# Substitutions in a minibinder against a Flavobacteriales thioredoxin-like protein

The target, a thioredoxin-like fold domain-containing protein from a Flavobacteriales bacterium: MRKSILLFSILIVSFTSFSQGSKQNRVNWISLERAQEYSKKYDQNILLFFYKPNCEYCDKMKKETISDPEVVNLINSNFLPVKINGYTKDTIVFNDKIFGNQQPVKDGSNWRHDFYFEYARYKNGIITPTFVVFNPNLEKVTQFTGYQPKIQFLRGIKRFIK

The starting 77-residue minibinder: NQEEIDALVNQLYSRAIDEAQSALEAAEDDPDKSPEQAELVKQLRDRYEAYFEGRIRMRLNPKPGAEFLAELKAQNQ

Predicted structure:
Amino acid sequence: MRKSILLFSILIVSFTSFSQGSKQNRVNWISLERAQEYSKKYDQNILLFFYKPNCEYCDKMKKETISDPEVVNLINSNFLPVKINGYTKDTIVFNDKIFGNQQPVKDGSNWRHDFYFEYARYKNGIITPTFVVFNPNLEKVTQFTGYQPKIQFLRGIKRFIK
Amino acid sequence: NQEEIDALVNQLYSRAIDEAQSALEAAEDDPDKSPEQAELVKQLRDRYEAYFEGRIRMRLNPKPGAEFLAELKAQNQ
Repeated sequence: MRKSILLFSILIVSFTSFSQGSKQNRVNWISLERAQEYSKKYDQNILLFFYKPNCEYCDKMKKETISDPEVVNLINSNFLPVKINGYTKDTIVFNDKIFGNQQPVKDGSNWRHDFYFEYARYKNGIITPTFVVFNPNLEKVTQFTGYQPKIQFLRGIKRFIK
Repeated sequence: NQEEIDALVNQLYSRAIDEAQSALEAAEDDPDKSPEQAELVKQLRDRYEAYFEGRIRMRLNPKPGAEFLAELKAQNQ
């Protein structure tokens, strides 16, 4: 106990010293597993961010809107924030359902995750970035498709704050 | 007053969360993790998410400072 607390304290102090000059505002992302648990337990909405690798607008969203101090504070204080790589190969469990990535055996042309396909659809396609809000019953209640400028995004997500 | 205590408690949780998040993201991005490192990363994620949950609980049901310190100590185990 005392050795573990001391080691952890030393580690925290070291990171605090290095991080103090490089600390950045950021969303405190949690796992989808924990987000579902906390959503039910504490009556909180999930804000889910779908992205993919090599996505210019996803990178812009990360660098700009969801790095803005006001947006970060509002998300961290009012939502259970989750980010999901839409092309992940991981098995996803959501609302007692299992989702996989049905990657073709030969050419990988179908790389989108079934979870991403299910919840990020927009008209005749799927676009990243996309945000989805789930209520404590794990029901999708809204979607914000495409790049979201700060003012538009704040206005949109504020509708789902208690 | 209690409002100032609540703000301080939220700030302390938020700082712990941000520091743990930085360490976790750096560790998770390492592609050459050994099985031992991967287990340590999992433990670090569990602790990060415990701090996150603690912040939710304190926002919903603020506690006196002594009870907060006991809660934070339990999460560091």

All structures and binding effects described here were computed, and none was measured.

The site ran from the target's R26–S31 loop across a helix bearing R34, Y38, K41 and Y42, to N76–P81. The binder's first helix met target R26 and N28 with mostly polar side chains. Its second helix laid Y48 against target N28 and W29, and set F52 among target N28, I30, Y38, L80 and P81.

Substitutions refer to the binder. Each design was built on and compared with the working design, the best so far.

## Design 1: I56L

Binder I56 rested against target Y38 and Y42. Changing it to leucine was predicted to be neutral, and the starting sequence remained the working design. In a shifted pose, L56 kept Y42 and exchanged Y38 for Q44, suggesting that either isomer could cover this aromatic surface.

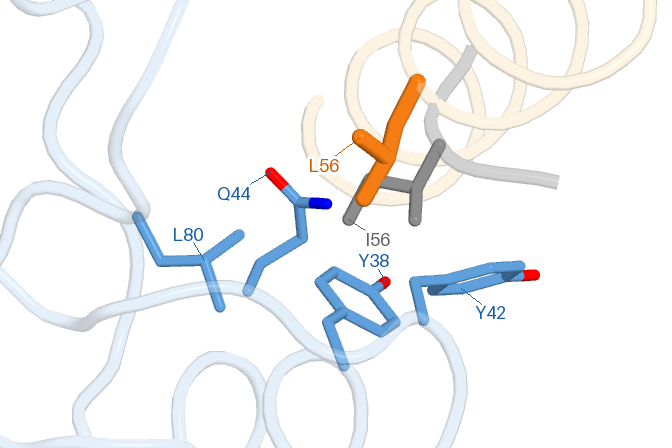
I56L beside target Y38, Y42, Q44 and L80, with the old side chain gray, the new one orange and target residues blue. These views use one predicted model apiece and draw its polar contacts as dashes; the discussion ignores those that don't recur across predictions.

## Design 2: E49L+R55L+N76L

Binder E49 touched target I30, hydrogen-bonded to S31 and Y38, and formed a salt bridge with R34. R55 hydrogen-bonded to target N28, while binder N76 had no stable partner. The three leucines were predicted to be strongly deleterious. L49 retained only packing against R34, L55 left the interface, and L76 merely grazed target F8. Stripping polar groups from two hydrogen-bonding positions probably hurt, although their shares could not be separated.

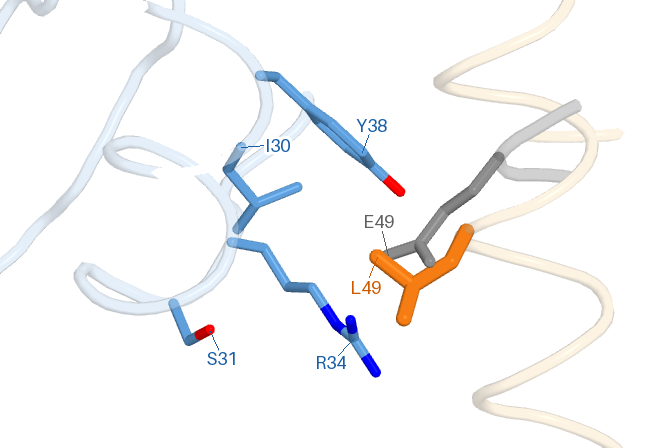
E49L with target I30, S31, R34 and Y38.

## Design 3: E19A+E25P+D46N

Of these binder residues, only E25 engaged the target, through a salt bridge to R26. The prediction for the set was deleterious. None of the replacements made a lasting contact. Proline was the likeliest cause, since it removed the charge pair and tends to distort a helix.

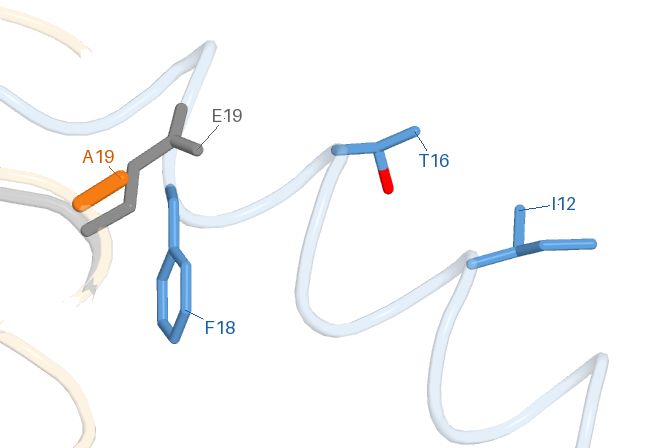
E19A near target I12, T16 and F18.

## Design 4: Q11E+S14N+I56L

Binder Q11 and S14 had no consistent target contacts, and I56 lay on target Y38 and Y42. This combination was predicted to be beneficial and became the working design. L56 again met Y42 and Q44, the pose moved, and binder R59 lost its packing on target S77. Since I56L alone had been neutral, the gain presumably involved the first-helix substitutions, but neither E11 nor N14 made a steady contact to explain it.

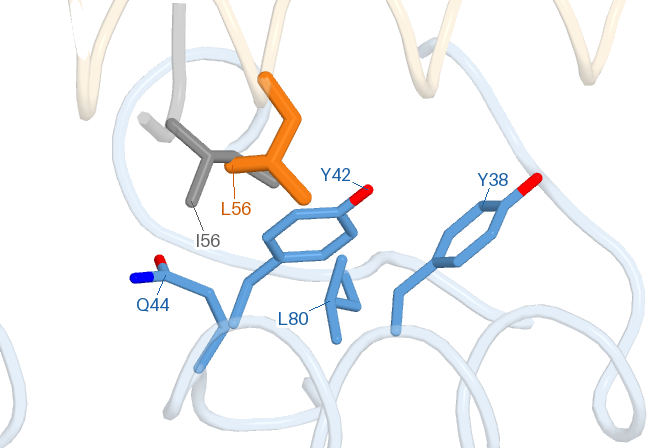
I56L among target Y38, Y42, Q44 and L80.

## Design 5: E39A

Binder E39, in the second helix, lay away from the target. Alanine there was predicted to be neutral and was not kept. A39 also touched no target residue, so this negative charge appeared dispensable.

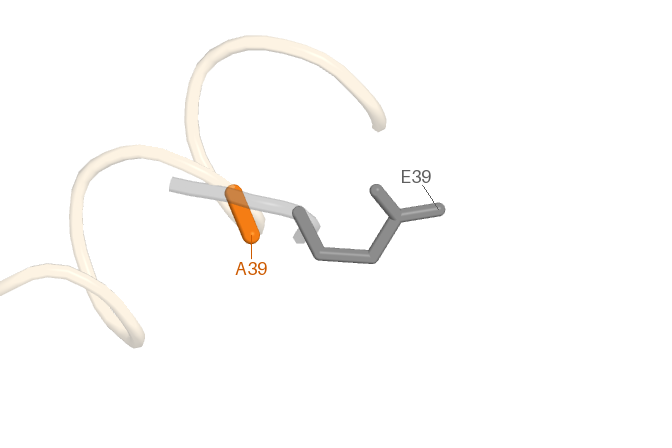
E39A, with no target residue close enough to draw.

## Design 6: L44A

Binder L44, also in the second helix, had no regular partner on the target. Trimming it to alanine was predicted to be beneficial, and the substitution joined the working design. A44 made no contact either, but the pose shifted. A smaller side chain may have let the binder's helices settle differently, though the contacts gave no direct explanation.

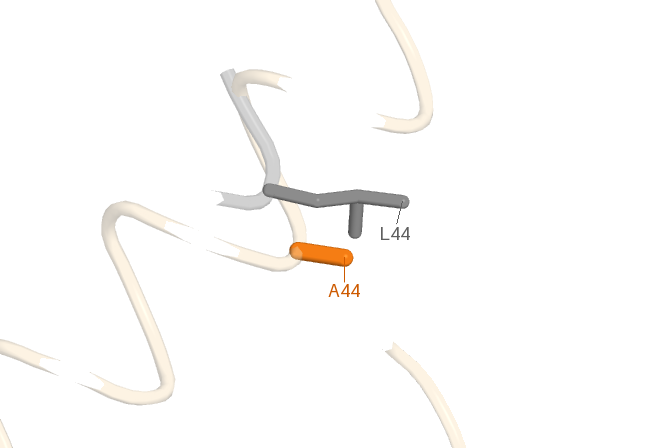
L44A, with no target residue within drawing range.

## Design 7: N1S+D6N+A66Q

Binder N1 at the terminus, D6 in the first helix and A66 in the third all lay outside the interface. Their replacement came out neutral in the prediction, leaving the working design unchanged. The new residues stayed clear of the target, consistent with tolerant positions.

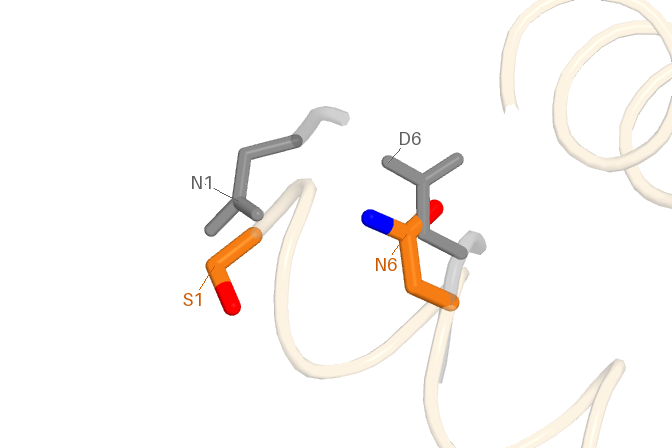
N1S and D6N, with no target residue near enough to show.

## Design 8: N1S+R15Q+R47K

In the working design, binder R15 leaned on F18 in the target's hydrophobic N-terminal segment, whereas N1 and R47 had no target partners. A strongly deleterious effect was predicted. Q15 still reached F18, but in the altered pose target R26 lost its salt bridges to binder D18 and E25 and its hydrogen bond to Q21. A new hydrogen bond from D18 to target N28 apparently could not compensate.

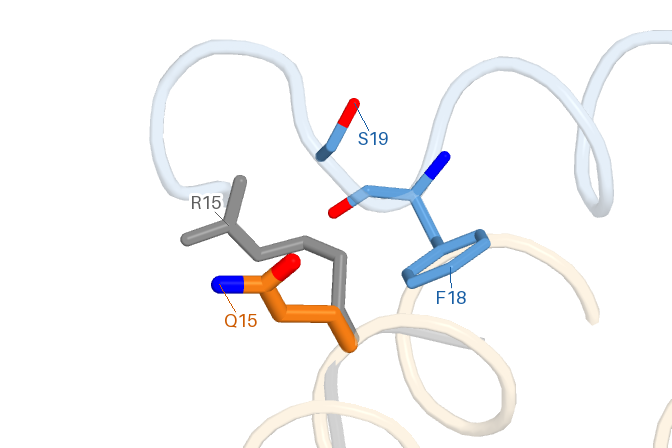
R15Q near target F18 and S19, with the old binder laid onto the new pose.

## Design 9: E39A

Binder E39, still without a target contact, was changed to alanine again, now alongside A44. The predicted effect was neutral, and E39 stayed. The pose moved, but A39 remained off the interface, as it had in design 5.

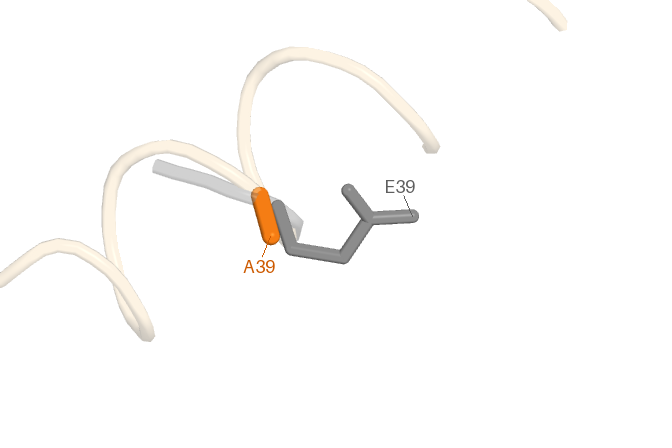
E39A with the old binder laid onto the new pose and no target residue close enough to draw.

## Design 10: R15Q

Here binder R15, which lay against target F18, was replaced on its own. That was predicted to be strongly deleterious. Q15 only brushed F18, and target R26 lost its bonds to binder D18 and Q21. This substitution was thus sufficient to account for a loss like that of design 8. Arginine's length and charge suit an aromatic face, and may have helped hold the first helix in register with R26.

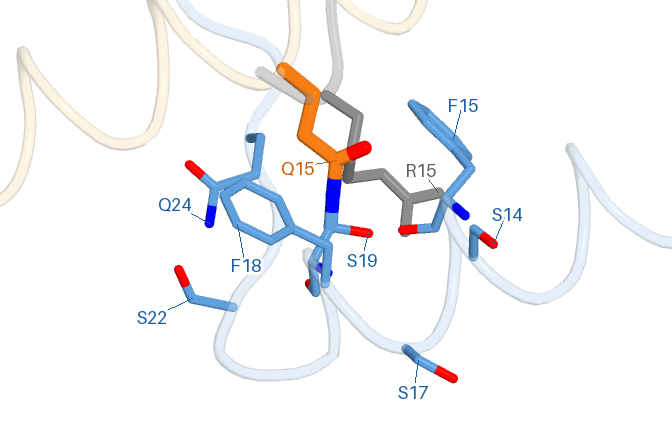
R15Q with target F15, F18, S19 and their neighbors.

## Design 11: R15Q+M58L+K63E

The substitution at binder R15, the partner of target F18, was combined with two at M58 and K63, neither of which contacted the target. The result was predicted to be strongly deleterious. Q15 moved to target F15, and binder E25 paired with target K83. As in both earlier Q15 designs, the D18 salt bridge and Q21 hydrogen bond to target R26 disappeared, pointing to a shared cause.

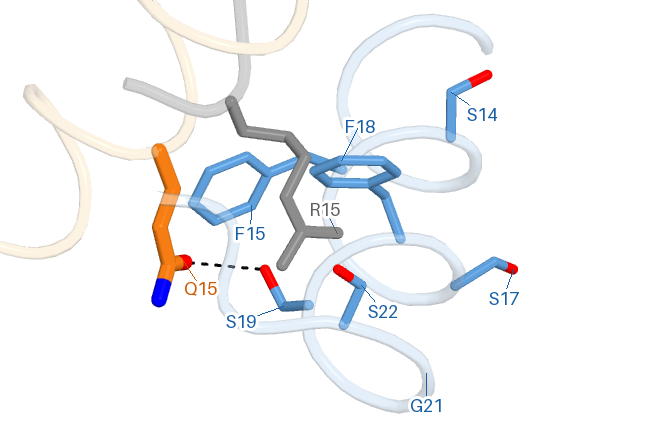
R15Q beside target F15, F18, S19 and nearby residues.

## Design 12: A16V+I17W+R59Q

Binder I17 sat against target N28, R59 hydrogen-bonded to the backbone of target N76, and A16 had no partner. Together the substitutions were predicted to be strongly deleterious. W17 both touched and hydrogen-bonded to N28, and Q59 switched to the backbone of target S77. Binder D18 and Q21, however, lost their bonds to target R26. The bulky tryptophan may have displaced the first helix, but it was not tested alone.

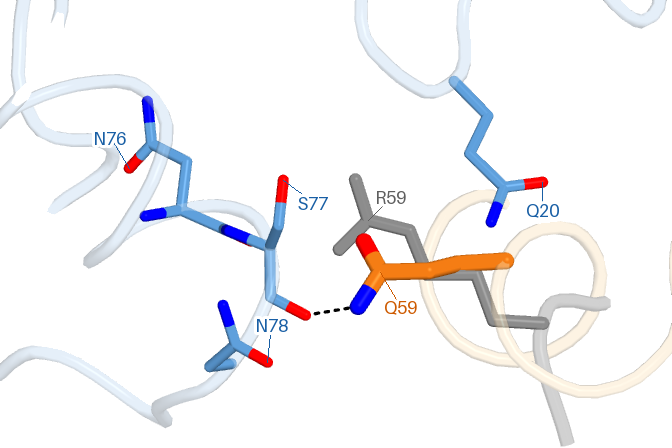
R59Q near target Q20, N76, S77 and N78.

## Design 13: E11D+E49Q+Y51H

By this stage binder E11 rested on target F18. E49 contacted target I30, S31, R34 and Y38, while Y51 made no stable contact. The prediction was strongly deleterious. Q49 preserved all of the glutamate's contacts, but the shorter D11 left F18. Binder I17 also came off target N28, and D18 lost its salt bridge to R26. The visible damage lay along the first helix, although lost charge at 49 or altered packing at 51 could have contributed.

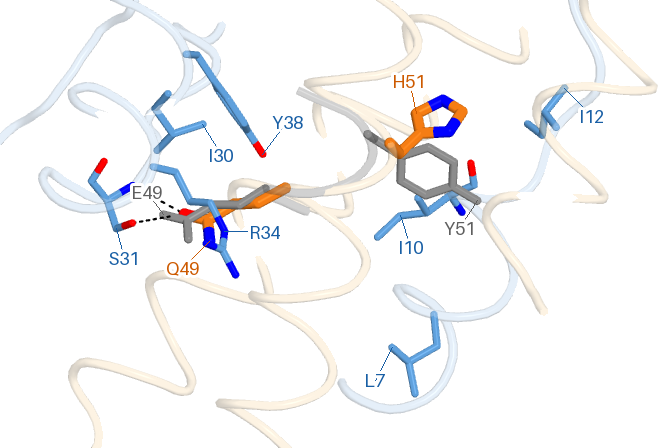
E49Q and Y51H with target I30, S31, R34, Y38 and nearby N-terminal residues.

## Design 14: I17T

Binder I17 packed against target N28. Threonine in its place was predicted to be strongly deleterious. T17 scarcely reached N28, and binder Q21 gave up its hydrogen bonds to target R26 and N28, moving toward W29. Isoleucine probably supplied the right amount of nonpolar bulk to seat this polar network, since both a smaller and a much larger residue accompanied its disruption.

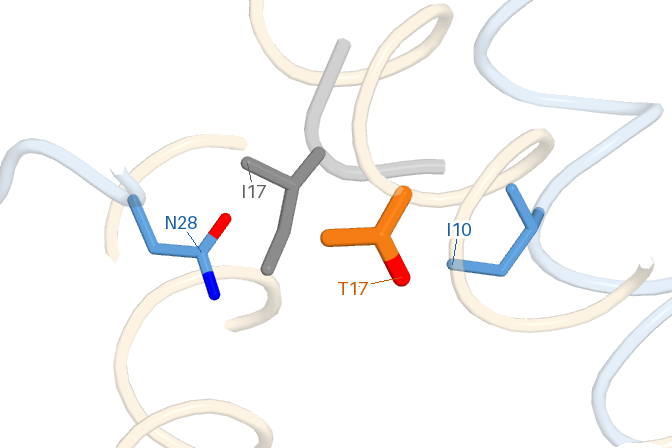
I17T with target I10 and N28.

## Design 15: E25D+E53V+L60V

Binder E25 paired with target R26, and L60 touched target Y42. E53 lay on target Y38 and Y42, hydrogen-bonding to Y42 and pairing with K41, though close to the like-charged E37. Shortening all three was predicted to be deleterious. D25 kept its salt bridge and both valines kept their tyrosine packing, but E53's polar bonds vanished, as did binder E49's hydrogen bonds to target S31 and Y38. Those losses plausibly outweighed any relief of repulsion from E37.

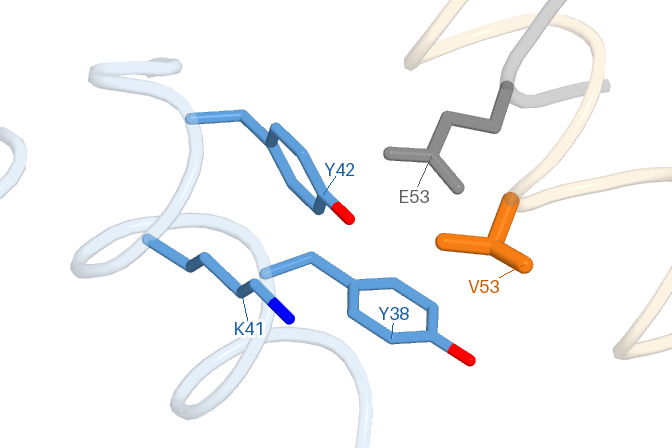
E53V against target Y38, K41 and Y42.

## Design 16: R59H

Binder R59 hydrogen-bonded to the backbone of target N76. For histidine, the predicted effect was strongly deleterious. H59 packed on target S77 without that bond, and the pose shifted. Arginine's long, flexible side chain probably reached a carbonyl that histidine could not, just as glutamine had missed it in design 12.

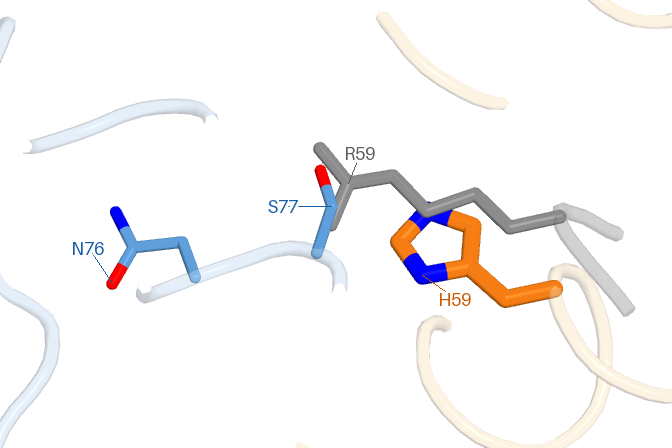
R59H beside target N76 and S77.

## Design 17: E25Q+E49W+R57P

Binder E25 formed a salt bridge with target R26, E49 contacted target I30, S31, R34 and Y38, and R57 lay on target Y42. These substitutions were predicted to be strongly deleterious. No reliable binding arrangement emerged, so new contacts could not be assigned. A lost charge, a large ring in a polar niche and a proline within the second helix were all plausible causes.

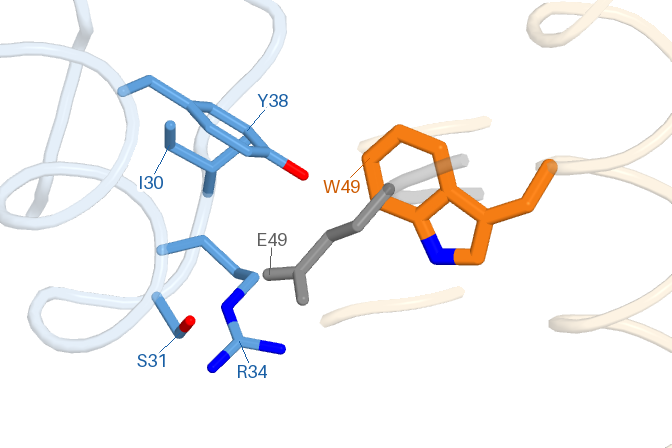
E49W near target I30, S31, R34 and Y38, with the variant laid onto the earlier design's pose.

## What the target wants from a binder

Design 6 was the best overall, carrying Q11E+S14N+L44A+I56L: NQEEIDALVNELYNRAIDEAQSALEAAEDDPDKSPEQAELVKQARDRYEAYFEGRLRMRLNPKPGAEFLAELKAQNQ

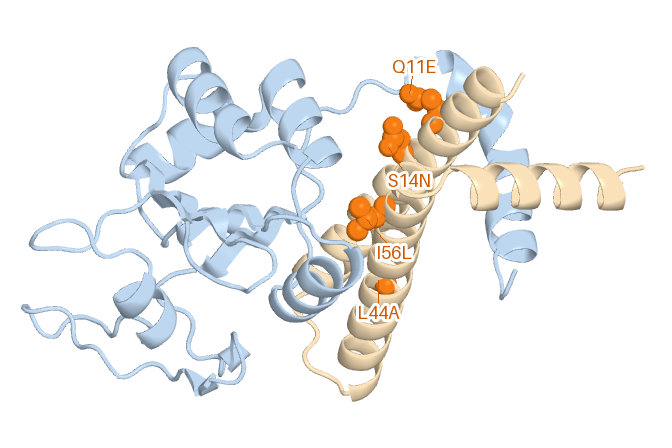
The final complex, with the target pale blue, the binder pale orange and side chains that differ from the start as orange spheres.

Relative to the start, it was predicted to be strongly beneficial for binding, with a confidently modelled interface. There, binder N14 hydrogen-bonded to target Q24, and L72 touched target I12.

On the binder's first helix, the predictions favored acidic and polar residues around target R26, supplied by D18, Q21, S22 and E25. They also favored a long cationic side chain at 15 against target F18, which E11 touched too, and a medium-sized hydrophobic one at 17 against target N28.

On the second helix, aromatic Y48 and F52 formed the center of the modelled interface, though neither was varied. Position 56 accepted isoleucine or leucine against target Y42. The predictions favored arginine at 59 for the target N76 backbone and, on evidence only from combined substitutions, hydrogen-bonding residues at 49, 53 and 55 for target S31, K41/Y42 and N28 respectively. Away from the interface, they preferred alanine to leucine at 44.

The clearest substitutions to avoid were R15Q, I17T and R59H, each predicted to be strongly deleterious alone. Designs that put proline in a helix or swapped polar contacts for hydrophobic ones also fared poorly, and new contacts elsewhere never made up for a predicted loss of the bonds around target R26.